The target is a Cyanovirin-N domain-containing protein from Rachicladosporium.

Target sequence: MQFFTNRVALLLALSTAVLGATTTDSGYADSCRNLDVYAPNTDTNGNKPYYELYGSCKGYGAFEPPTNLRLDYCLGNSKGRLTAQKGKPLEAGCRNFTLTGSVLFANCDNGKGNFTATSFDLNTIVGNEQGVLTCYGKTGA

Starting minibinder: MKFYERYKWIYDFIKEYGEKMSDEEIRKSLKKKGRKKRYTKNPKFNKLFYEWLDKEIDRLLEEKKKQ

Folding the sequences together gives this model.
């Protein structure tokens, strides 16, 4: 009874919190689990590839839904380095993504014909907003 | 918003049909709707969502019994 009403109000409140998206989100690793990166090296169906962080994150009470976050919302490639918010799209210049803990590893095109090993700790820019992975006010894919 | 679209339909369905349909009918309908919802091109995420949905339906139907 109150459960359904509270869940609806929670969802609407999360929408309002996302509207405050001028702040940097962080700290998702403490409240999320079963996290991985989906980052195929090639387009599977002729569509542009995309890369995402996904897993399950704690919300209110027992609410812990699956959630996802496109990495290009959060990071770019700046001359072979993973960087927050800046640089070229990852889909055009990075490959071989792996995730160890909250640290994302990849090889990124440095603009000179070489791929440079690079890493970025996603916990510094990715947060959990009531069960939803976020960065810079964005979520999903 | 994506968070709202991803989850609210489950709760709305049970709110509207919970006393009008059997638990089996509700489960079948929600699973069918869940299979049609493709949230990303990531098949591992979609599988994770479908598995979570099954458990959430079970939880909601148990809560319905307790009223």
């Amino acid at each position: 009874m109150q459960f359904f009403t509270n869940r609806v109000a929670l969802l609407l409140a999360l929408s309002t919190a996302v509207l405050g998206a001028t702040t940097t989100d962080s700290g998702y690793a403490d409240s999320c689990r079963n996290l991985d990166v989906y980052a195929p090296n090639t387009d599977t169906n002729g569509n542009k590839p995309y890369y995402e962080l996904y897993g399950s994150c704690k919300g209110y009470g027992a609410f812990e839904p699956p959630t996802n976050l496109r990495l290009d919302y959060c990071l770019g490639n700046s001359k072979g380095r993973l960087t927050a918010q800046k640089g070229k799209p990852l889909e055009a210049g990075c490959r071989n993504f792996t995730l160890t803990g909250s640290v994302l590893f990849a090889n990124c095109d440095n603009g000179k014909g070489n791929f440079t090993a690079t890493s970025f700790d996603l916990n510094t820019i990715v947060g959990n907003e009531q069960g939803v992975l976020t960065c810079y006010g964005k979520t999903g894919a | 918003m994506k968070f709202y679209e991803r989850y609210k339909w489950i709760y709305d369905f049970i709110k509207e049909y919970g006393e009008k349909m059997s638990d089996e009918e509700i489960r079948k309908s929600l699973k069918k709707k869940g299979r049609k919802k493709r949230y990303t091109k990531n098949p591992k995420f979609n599988k994770l969502f479908y598995e979570w949905l099954d458990k959430e339906i079970d939880r909601l139907l148990e809560e319905k019994k307790k009223q």

All structures and outcomes here are computed predictions, with no binding experiment behind them.

The first mutant is Y4F, at a helix 1 tyrosine that rests against target L12. Predicted affinity is essentially unchanged, so the starting design remains the incumbent. The binder shifts, and the phenylalanine only grazes target Y60. The hydroxyl appears dispensable.

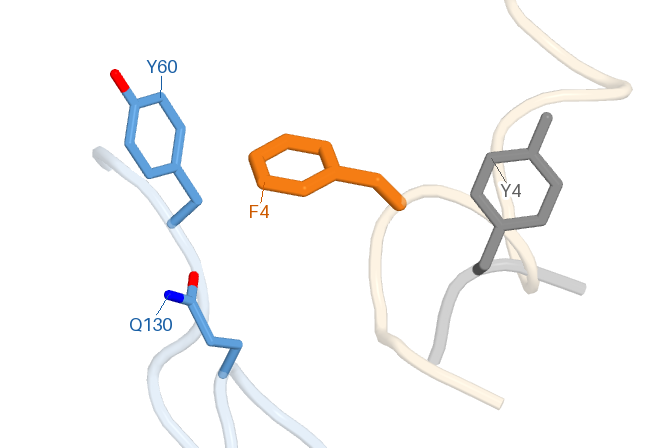
Y4F near target Y60 and Q130, with the old side chain gray, the new one orange and target residues blue. Only one of the repeated predictions is pictured each time, with dashes for its possible hydrogen bonds; the text goes by what most predictions agree on, which may be fewer bonds.

F49Y+R59L alters helix 3, where binder F49 brushes target P66 and binder R59 lies near the positive target R7. The mutant ranks level with the incumbent and is set aside. Both new side chains make only marginal contact. The like-charge pairing disappears and binder E56 forms a salt bridge with target R7, without evident net benefit.

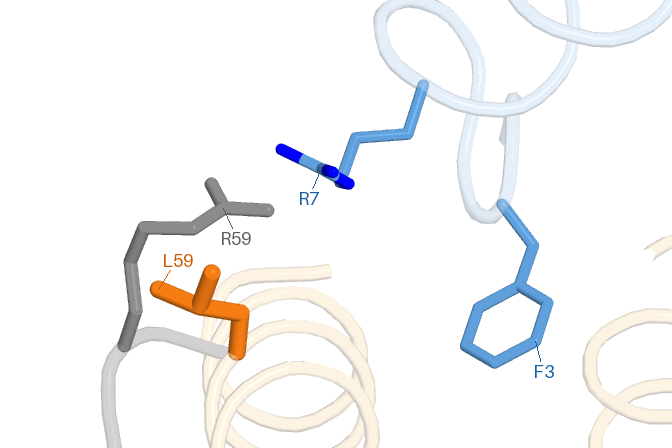
R59L beside target F3 and R7.

R6H+Y7M changes helix 1. The arginine hydrogen-bonds to target N68, while the tyrosine lies against target F63 and P65 and bonds to the P66 backbone. Predicted affinity falls sharply. The binder cannot be placed reliably; losing those interactions is a plausible cause, though the mutations cannot be judged separately.

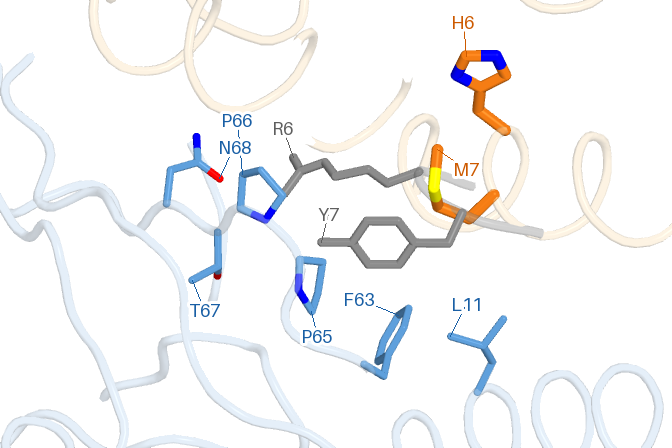
R6H+Y7M overlaid on the earlier pose, with target F63, P65, P66 and N68.

In K2L+L48M, the helix 1 lysine has no stable partner, and the helix 3 leucine touches target G55 and P66. The pair is expected to enhance affinity and becomes the incumbent. Binder L2 meets target E129, V132 and T139, while binder M48 adds target Y54 to the old contacts. Either could help by burying more nonpolar surface.

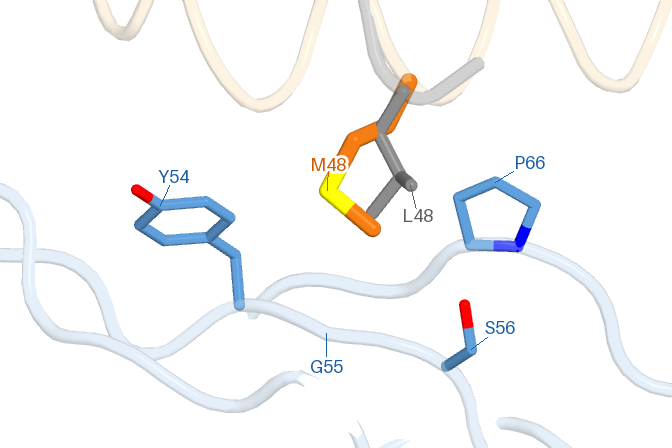
L48M with target Y54, G55, S56 and P66.

Y7M+W52F replaces aromatics in helices 1 and 3 that both engage target F63, P65 and P66. This mutant ranks worse. In a shifted pose, the methionine finds no lasting partner, while the phenylalanine lies along target E64, P65 and P66. Reduced aromatic cover of target F63 may be the cost.

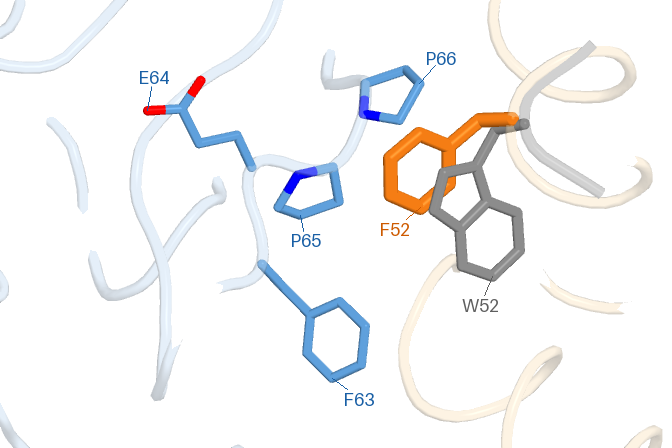
W52F against target F63, E64, P65 and P66.

K44L+F45S sits early in helix 3. Both original residues touch target Y54, and the phenylalanine also spans target P66, T67 and N68. The change is computed to be unfavorable. Both replacements reach only target Y54, suggesting that serine is too small to fill the ring's place.

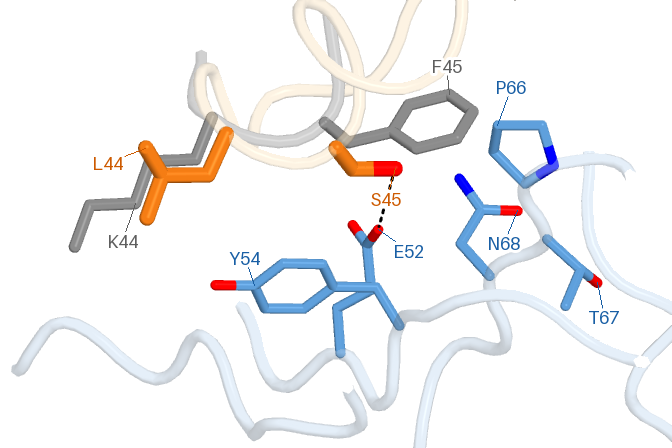
K44L+F45S with target Y54, P66, T67 and N68.

W52F+R59I exchanges the tryptophan over target F63, P65 and P66, along with an arginine that now lacks a consistent partner. Predicted affinity holds steady, and the incumbent stays. The phenylalanine keeps the tryptophan's partners and the isoleucine meets target R7, so a smaller ring seems adequate in this combination. Binder Y7 loses its hydrogen bond to the target backbone, which may therefore matter little.

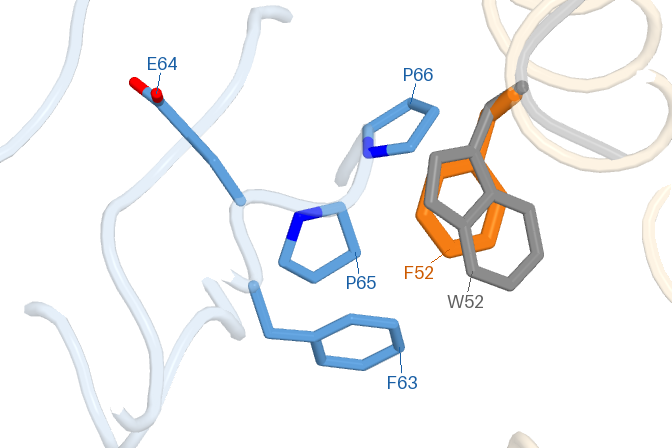
W52F beside target F63 through P66.

R38F+W52F pairs the same tryptophan mutation with one in helix 2, where the arginine contacts target A141. It is expected to reduce affinity. Binder F52 again keeps its partners, but binder F38 finds none, and binder L2 and R6 both leave target V132. The contacts do not single out a cause.

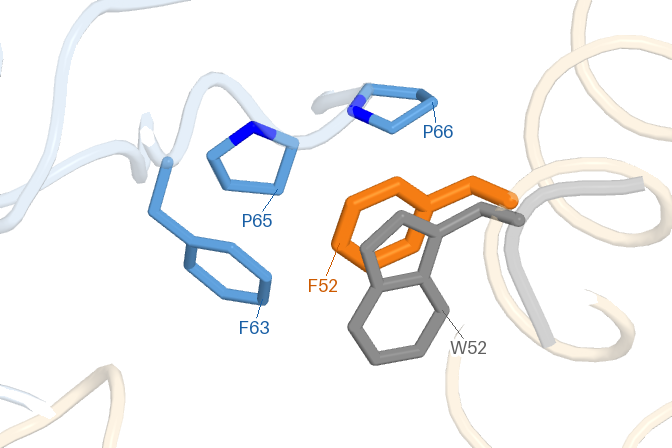
W52F with target F63, P65 and P66.

K41W+M48E changes a loop lysine, which touches target Y50 and bonds through its backbone to target Y38, and the methionine on target Y54, G55 and P66. The mutant ranks far worse. No dependable pose emerges. A charge on that largely nonpolar patch could be costly, as could a bulky ring in the loop.

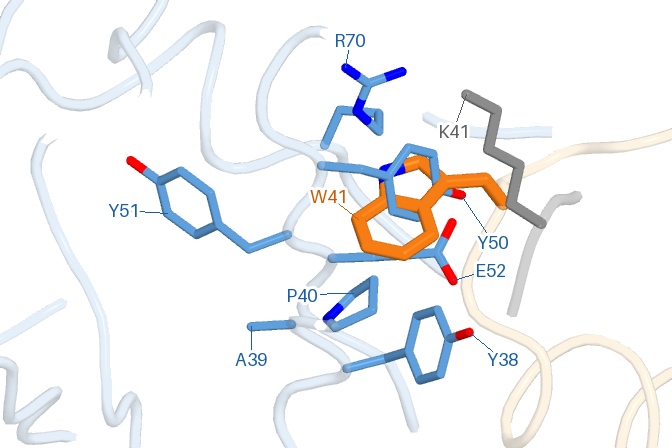
K41W overlaid on the earlier pose, near target Y38, Y50 and E52.

Y7L+N42Y replaces the tyrosine on target F63 and P65 and a loop asparagine that nestles among target Y38, E52 and Y54, hydrogen-bonding to the glutamate. Predicted affinity drops steeply. The leucine still meets target F63 and P65, but the new tyrosine bonds to target D36 instead of E52, and binder P43 and K44 lose their aromatic partners. The larger residue may disturb the loop's fit.

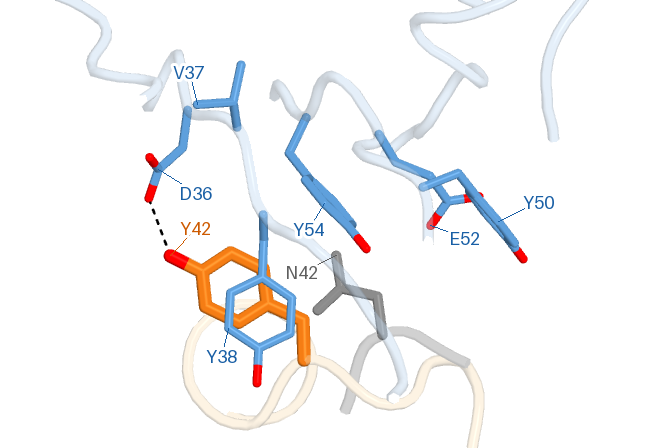
N42Y among target D36, Y38, E52 and Y54.

R6Y+N42M changes that asparagine again, together with the arginine that now touches target V132 and hydrogen-bonds to target T139, G140 and A141. The pair is computed to be strongly unfavorable. The binder's placement is too uncertain to read contacts, but methionine is unlikely to reproduce the bond to target E52, or tyrosine the arginine's network.

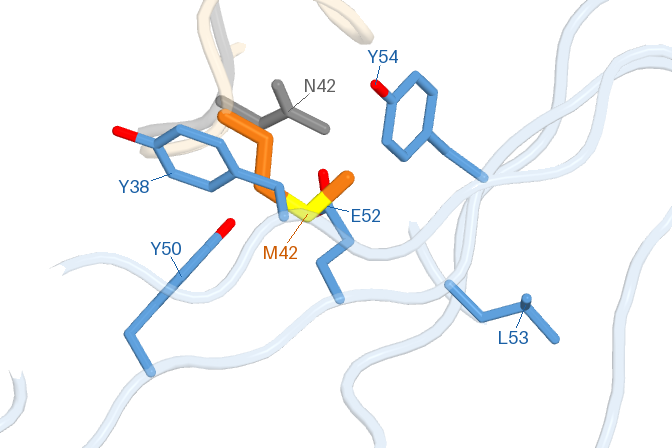
N42M overlaid on the earlier pose, with target Y38, E52 and Y54.

F49A removes a ring that only skims target P66. It ranks about the same and is not kept. Alanine's contact is equally faint, and although the pose shifts, the ring apparently contributes little.

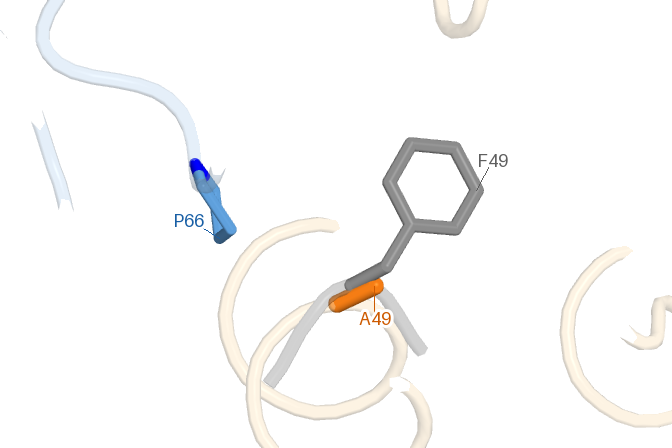
F49A next to target P66.

F45I acts alone on the ring spanning target Y54, P66, T67 and N68. It is expected to reduce affinity greatly. Isoleucine retains target Y54 and N68 but loses P66 and T67. Hydrophobicity alone seems insufficient here, probably because a short, branched side chain lacks the ring's reach and flat face.

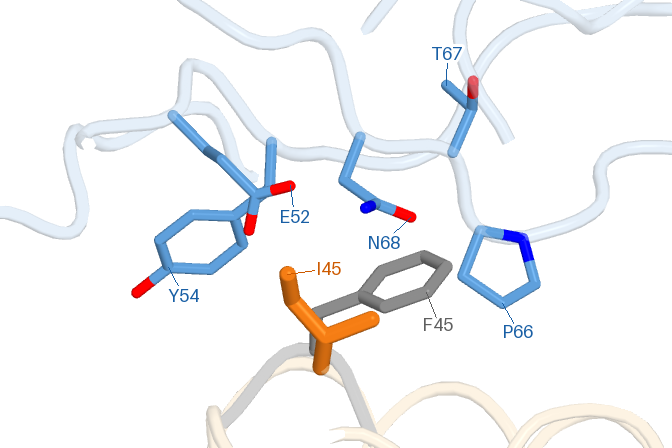
F45I with target Y54, P66, T67 and N68.

N42K+K44I replaces the asparagine bonded to target E52 and the lysine lying on target Y54. Predicted affinity falls a long way. The binder moves, its new lysine bonding to target Y50 and its isoleucine resting on target Y38. No salt bridge to target E52 appears, suggesting that fit matters more here than opposite charge.

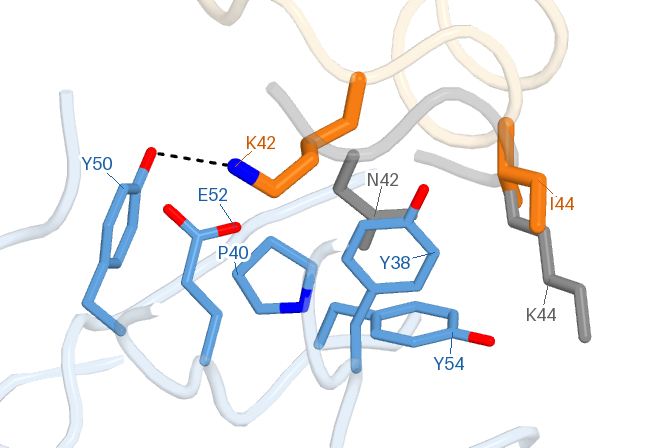
N42K+K44I near target Y38, Y50, E52 and Y54.

In R38L+K44W, the arginine starts against target A141 and the lysine against target Y54. This mutant ranks much worse. With no trustworthy pose, the cause is unclear, though tryptophan might crowd a site that suits a slender side chain.

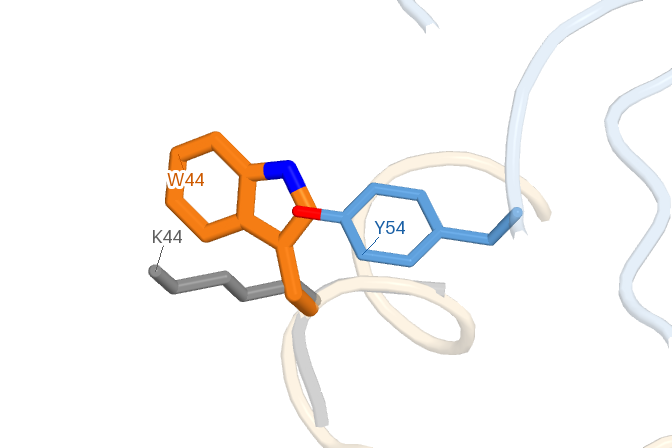
K44W beside target Y54.

R38F+T40S changes the arginine on target A141 and a loop threonine in glancing contact with target Y50, E52, N68 and A141. Predicted affinity rises, and both mutations join the incumbent. The serine hydrogen-bonds to target Y50 and E52, while the phenylalanine has no stable partner. Dropping threonine's methyl may let the hydroxyl approach more closely, although T40S is not tested alone. The gain comes despite binder R6 losing its bonds to the target's C-terminal residues.

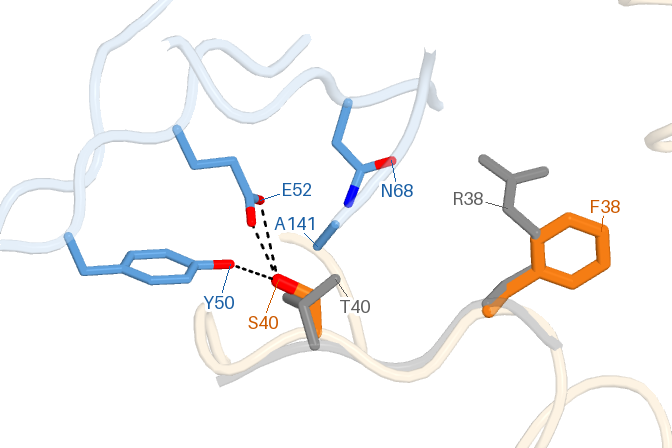
R38F+T40S with target Y50, E52, N68 and A141.

M48H swaps the methionine covering target Y54, G55 and P66. The mutation is computed to be highly unfavorable. Histidine holds only target P66; a rigid, polar ring probably follows this surface less well than a flexible, nonpolar chain.

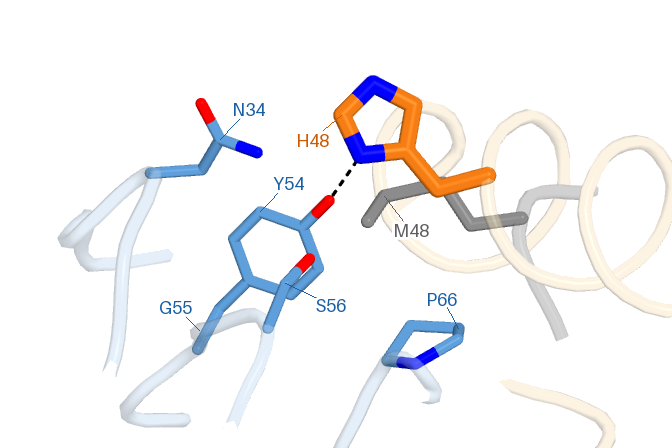
M48H near target Y54, G55 and P66.

F49M replaces a ring that in the incumbent now sits against target P66. The mutant ranks better and is kept. Methionine touches the same proline, so the contacts do not explain the gain.

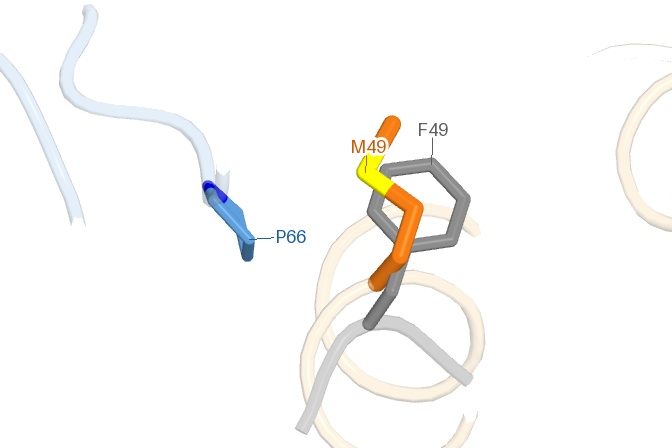
F49M next to target P66.

The best design overall is K2L+R38F+T40S+L48M+F49M, which ranks far better than the start and has a confidently predicted interface.

Final sequence: MLFYERYKWIYDFIKEYGEKMSDEEIRKSLKKKGRKKFYSKNPKFNKMMYEWLDKEIDRLLEEKKKQ

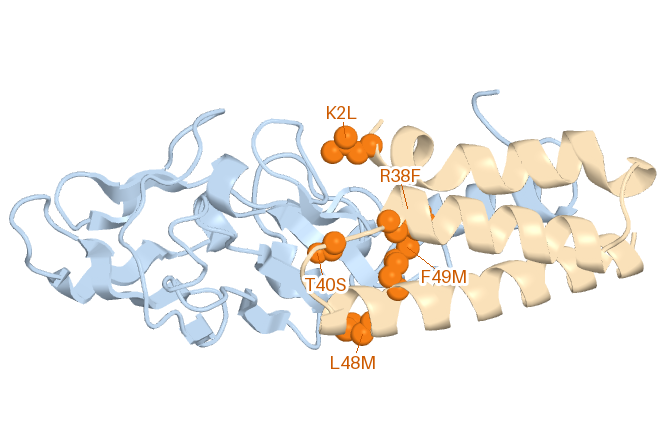
The final complex, with the target pale blue, the binder pale orange and side chains that differ from the start as orange spheres.

The predictions favor a binder that covers target Y54, F63, P65 and P66 with aromatic and flexible nonpolar side chains. On the binder, that means phenylalanine at 45 and methionine at 48 and 49, flanked by Y7 and W52. Phenylalanine at 52 is tolerated in only one combination, and every mutant lacking binder Y7 ranks worse, though each carries a second mutation.

Around target Y38, Y50 and E52, the predictions favor small hydrogen-bonding residues, binder S40 and N42, with binder K44 lying on target Y54 nearby. Binder L2 extends the interface to target E129, T134 and T139, and binder R6 links target N68 and V132. The mutations tried at binder positions 4 and 59 make little difference.

The substitutions to avoid in the binder are isoleucine at 45 and histidine at 48. On the weaker evidence of paired mutations, the predictions also disfavor serine at 45, glutamate at 48, larger residues at 42, tryptophan at 41, hydrophobic replacements at 44 and the loss of R6.